The target is an SGNH hydrolase-type esterase domain-containing protein from Vulcaniibacterium thermophilum.

Target sequence: MRVFLVGDSIRMNSERHVRALLPDGVSLLSPSVNCESSRQVAAGIEEWAPATPKDLVHINCGLHDLRHDPGLDRPVCTLTEYERNLDSIFGFLFSRGARVIWATSTPFLEQVHNSHKQSRRFLRHLIEYNDASRTLAARYGFTINDLHAKLSDADLGELLLPDGLHFNTQGNKLVGALIAASINAELARC

Starting minibinder sequence: MIIEIKIIVEDDEDLYLKLEKLADKLGLSESIFDDILGYLSKDEVEFEHDGKKYKLIIIRKKRRR

Every structure and outcome here comes from a computational prediction, and none is measured in an assay.

## Mutant 1: D12F/Y16E

Each mutant is compared with its parent, the best design so far, initially the starting sequence. In the binder's first helix, D12 lies against target N168 and hydrogen-bonds to target T169, while Y16 rests on target L161, P162 and D163.

D12F/Y16E scores far below the parent, with no reliable placement on the target. Phenylalanine cannot accept aspartate's hydrogen bonds, and glutamate would bring negative charge near target D163, so either could be responsible.

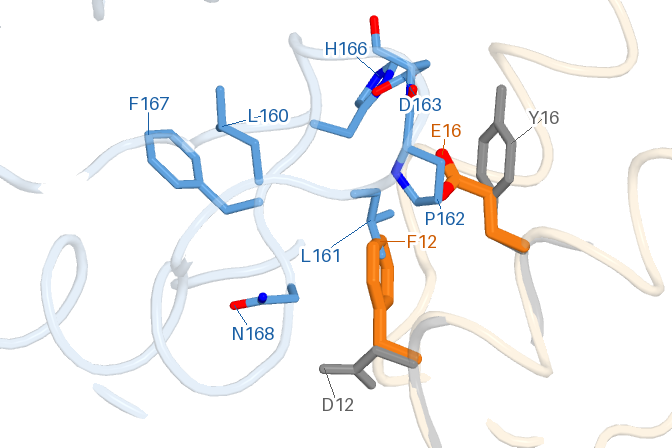
D12F/Y16E laid onto the parent's pose, with old side chains gray, new ones orange, and target residues, including L161, P162, D163 and N168, blue. In every panel, a dashed line is a polar contact in that particular model; a bond that most other predictions lack is treated as absent in the text.

## Mutant 2: E30D/Y39E

In the binder's second helix, E30 hydrogen-bonds to the backbone of target Q118 and S119 and to the S119 side chain. Binder Y39 leans on target M12.

E30D/Y39E is disfavored by the calculation. D30 keeps the backbone bonds but loses the side-chain bond, while E39 still touches target M12. Aspartate's shorter reach may be the cost, and new contacts elsewhere do not rescue the pair.

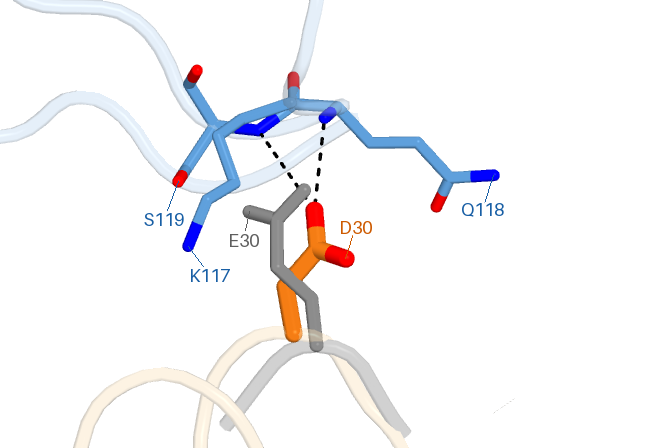
E30D beside target K117, Q118 and S119.

## Mutant 3: Y16W/L37Q

Binder Y16 covers the target loop around P162. L37, in the binder's second helix, sits against target H166 and bonds through its backbone to target N13.

Y16W/L37Q is predicted to be very harmful, and no dependable complex emerges. Tryptophan may be too bulky, or glutamine too polar to replace leucine.

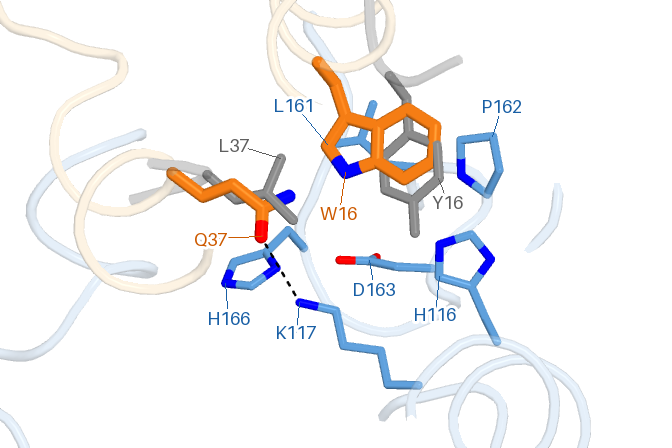
Y16W/L37Q near target L161, P162, D163 and H166.

## Mutant 4: Y16L/E20N/D34Y

Along with Y16, this mutant changes binder E20, which grazes target H116, and binder D34, which forms a salt bridge with target K117 but sits near the like-charged target D163.

The calculation strongly disfavors the combination and leaves its position uncertain. Losing the salt bridge and the ring at position 16 plausibly outweighs any relief of repulsion.

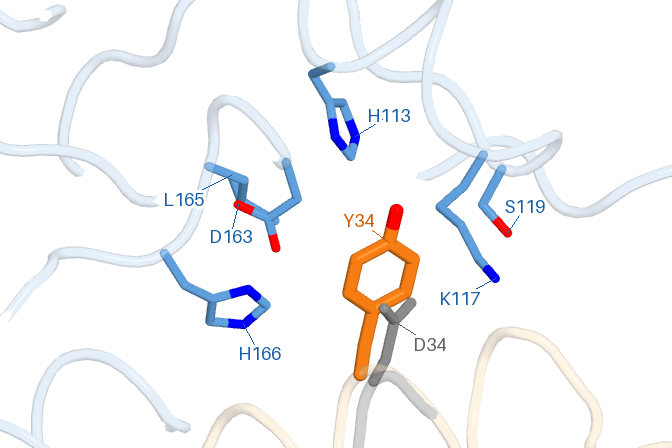
D34Y among target K117, D163 and H166.

## Mutant 5: E13S/S41E

E13, in the binder's first helix, only brushes target P162. S41, in the loop after the second helix, makes similarly faint contact with target M12 and N13.

E13S/S41E scores above the parent, and both mutations are carried forward. Binder S13 has no lasting contact, but E41 settles against target N13, forms a salt bridge with target R16 and hydrogen-bonds to target N172. A longer, acidic side chain reaching arginine is the likeliest explanation, although neither mutation is tested alone.

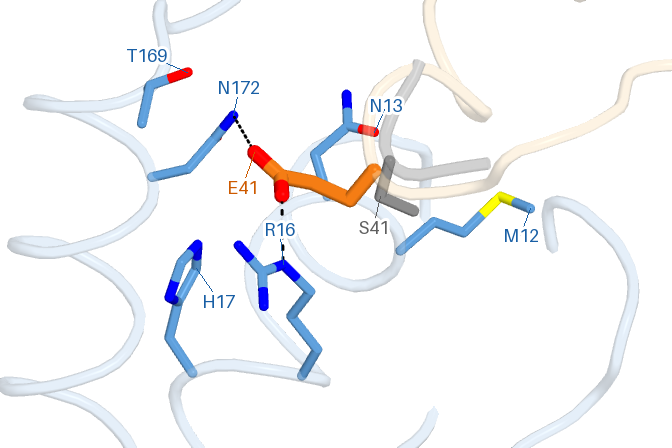
S41E with target N13, R16, H17 and N172.

## Mutant 6: V9A/L17Y/V45I

Binder V9 and V45 lie in the first and second strands, and L17 in the first helix. None consistently touches the target.

V9A/L17Y/V45I is predicted to be helpful and becomes the parent. Y17 now rests on target P162, while A9 and I45 remain out of contact. Aromatic rings often pair well with proline, which may explain the gain, but the strand mutations could also matter by adjusting the fold.

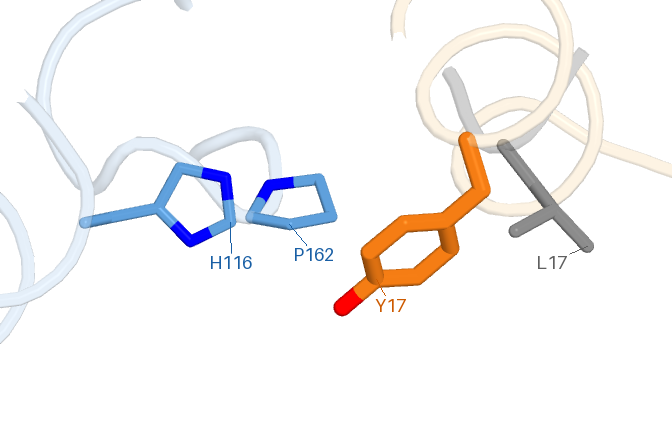
L17Y beside target P162 and H116.

## Mutant 7: L37H/E41S

Binder L37 contacts target H166 and N13. In this parent, binder E41 pairs with target R16 and hydrogen-bonds to target H17 and N172.

L37H/E41S scores far below the parent. H37 and S41 retain only glancing contacts, and the binder shifts: its Y39 leaves target M12, and its L40 loses a backbone bond to target N13. The two replaced residues probably help hold this end of the binder in place.

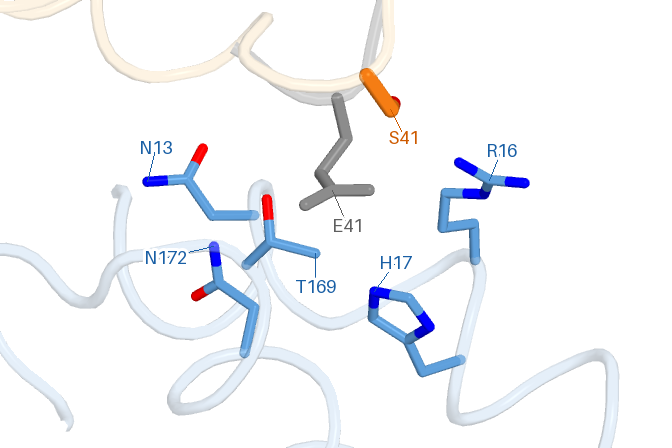
E41S near target R16, H17 and N172.

## Mutant 8: L37Q/E41K

The same binder positions change again: the leucine against target H166 becomes glutamine, and the glutamate facing target R16 becomes lysine.

The pair is strongly disfavored by the calculation, which finds no trustworthy arrangement. Lysine would be expected to repel target R16. However, L37Q also appears in mutant 3, so charge reversal may not be the whole story.

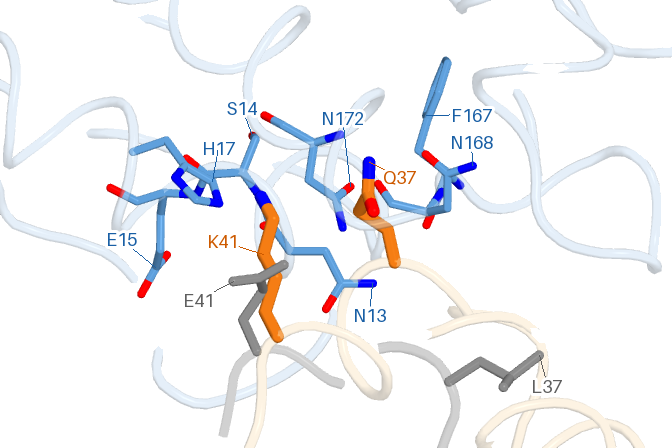
L37Q/E41K laid onto the parent's pose, near target N13, H17, N168 and N172.

## Mutant 9: D12R/D34N/G38E

Binder D12 bonds to target T169, and binder D34 pairs with target K117. G38, in the binder's second helix, lightly touches target S9, M12 and N13.

D12R/D34N/G38E is predicted to do considerable harm, and the binder cannot be placed reliably. Two acidic contacts are removed, and glutamate may crowd a spot where glycine fits, but these effects cannot be separated.

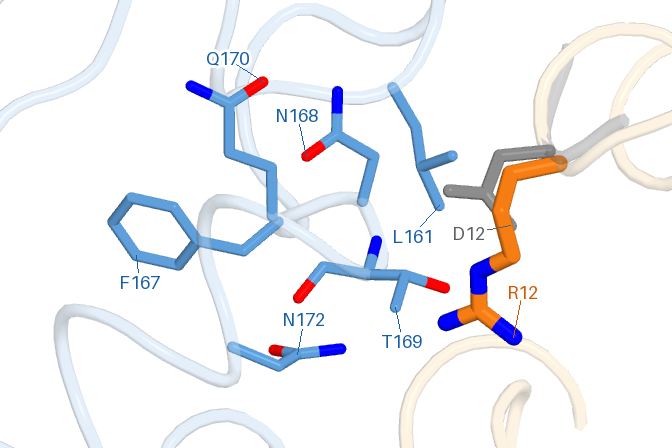
D12R laid onto the parent's pose, beside target N168, T169 and Q170.

## Mutant 10: E20D/E30D/L40A

Binder E20 now hydrogen-bonds to target H116. Binder E30 holds target Q118 and S119, and the backbone of binder L40 bonds to target N13.

Shortening all three side chains gives a mutant that scores far below the parent, without a convincing pose. Both aspartates preserve charge, so lost reach is one possible cause. Alanine could keep the backbone bond but might support the binder's loop less well.

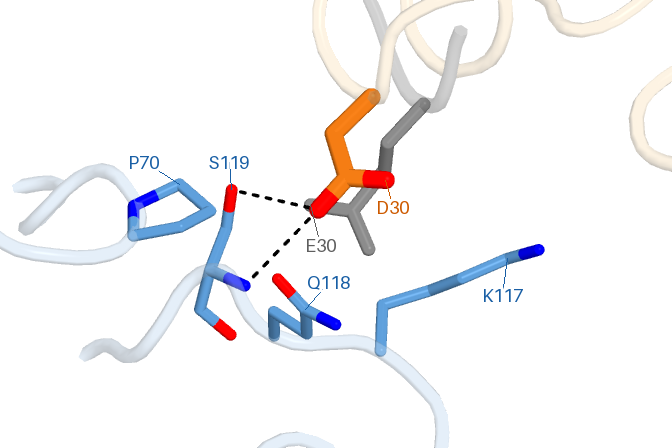
E30D with target K117, Q118, S119 and P70.

## Mutant 11: D12N/E30I/R64H

Binder D12 and R64, the latter near the C-terminus, both touch target T169. Binder E30 engages the target loop from K117 to S119.

D12N/E30I/R64H is heavily disfavored, and its modelled contacts are too uncertain to read. Isoleucine cannot reproduce glutamate's hydrogen bonds, which makes it a reasonable suspect, though both changes near target T169 may contribute.

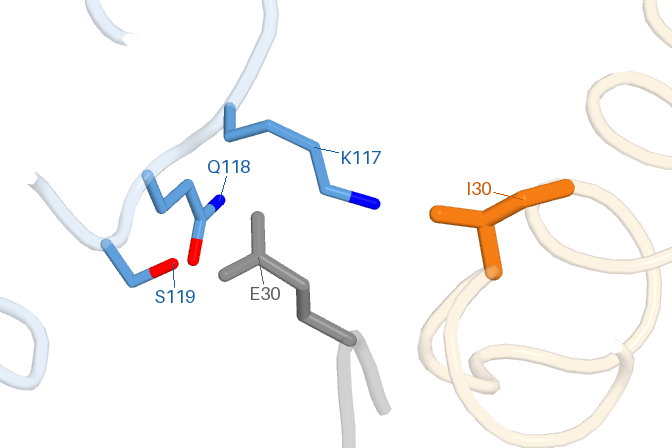
E30I laid onto the parent's pose, next to target K117, Q118 and S119.

## Mutant 12: I32Q/Y39D

I32, in the binder's second helix, has no persistent target contact. Binder Y39 lies on target M12 and hydrogen-bonds to the backbone of target S32.

I32Q/Y39D is predicted to be harmless but no improvement, so the parent stays. D39 loses the tyrosine's contacts, and a few others slip, while binder L37 and L40 meet target L161 and binder D34 meets target H166. Y39 thus appears dispensable, perhaps because the new packing compensates.

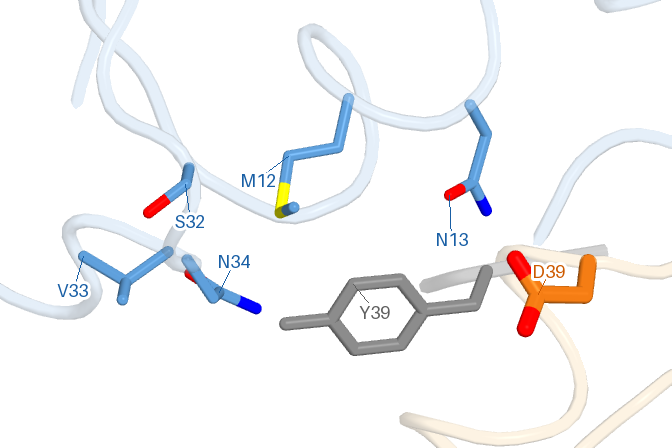
Y39D near target M12, N13 and S32.

## Mutant 13: D12N/Y17I/D34Q

Binder D12, Y17 and D34 contact target T169, P162 and K117, respectively.

This mutant scores far below the parent. N12 keeps a hydrogen bond to target T169 but loses the one to its backbone, I17 leaves the proline, and Q34 makes only faint contacts. Binder E30 also loses its bonds to the target backbone. Neutral amides seem to be poor substitutes for these acids, although the missing ring may share the blame.

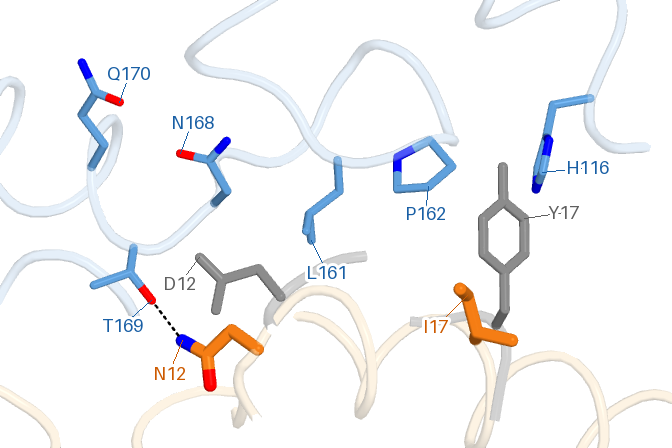
D12N/Y17I with target P162, N168 and T169.

## Mutant 14: D50E/K61E

Binder D50 and K61 sit in loops and make no sustained contact with the target.

D50E/K61E scores about level with the parent and is not kept. Neither glutamate engages the target, which probably explains why even a charge reversal is tolerated.

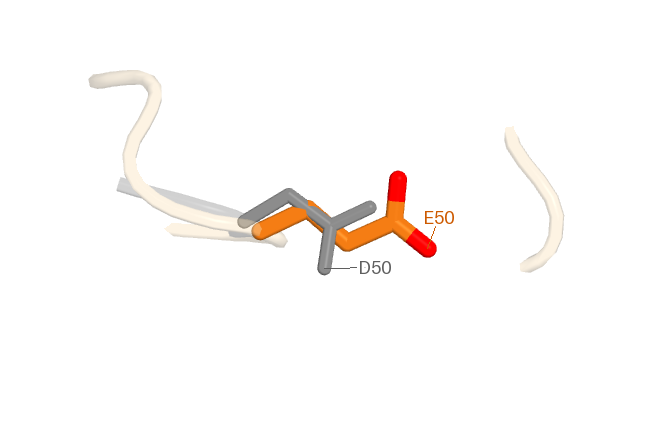
D50E, with no target residue close enough to draw.

## Mutant 15: Y17E/D34E/R64L

Binder Y17 rests on target P162, binder D34 pairs with target K117, and binder R64 touches target T169.

Y17E/D34E/R64L is predicted to be harmful. E34 forms salt bridges with target R67, K117 and R121 and touches target H166, but E17 and L64 lose contact, and binder D35 comes near the like-charged target E36. Those costs apparently outweigh the added salt bridges. The effect of D34E alone remains unknown.

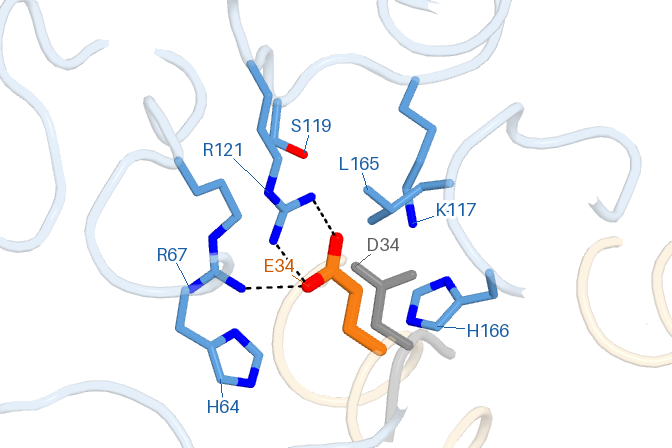
D34E among target R67, K117, R121 and H166.

## The final design

The best design is mutant 6, which carries V9A/E13S/L17Y/S41E/V45I. It scores far above the start, and its interface is predicted with confidence.

Final sequence: MIIEIKIIAEDDSDLYYKLEKLADKLGLSESIFDDILGYLEKDEIEFEHDGKKYKLIIIRKKRRR

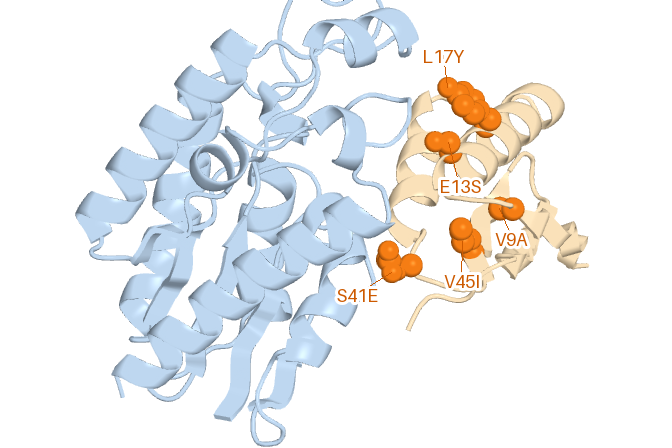
The final complex, with the target pale blue, the binder pale orange and side chains that differ from the start as orange spheres.

## What the predictions favor

Because every mutant combines mutations, the preferences at single positions are inferences. The predictions favor acids at separate sites on the binder: D12 for target T169, E30 for target Q118 and S119, D34 for target K117, and E41 for target R16, H17 and N172. Alongside these, they favor binder tyrosines 16 and 17 on the target loop around P162, and binder L37 against target H166. Binder E20 adds a hydrogen bond to target H116, and the backbone at binder positions 37 and 40 bonds to target N13.

The calculation disfavors combinations that neutralize or reverse those acids, shorten binder E30, replace either of those tyrosines, or put a polar side chain at position 37. Binder positions 32, 39, 50 and 61 tolerate the substitutions tried and look like the safest places to vary.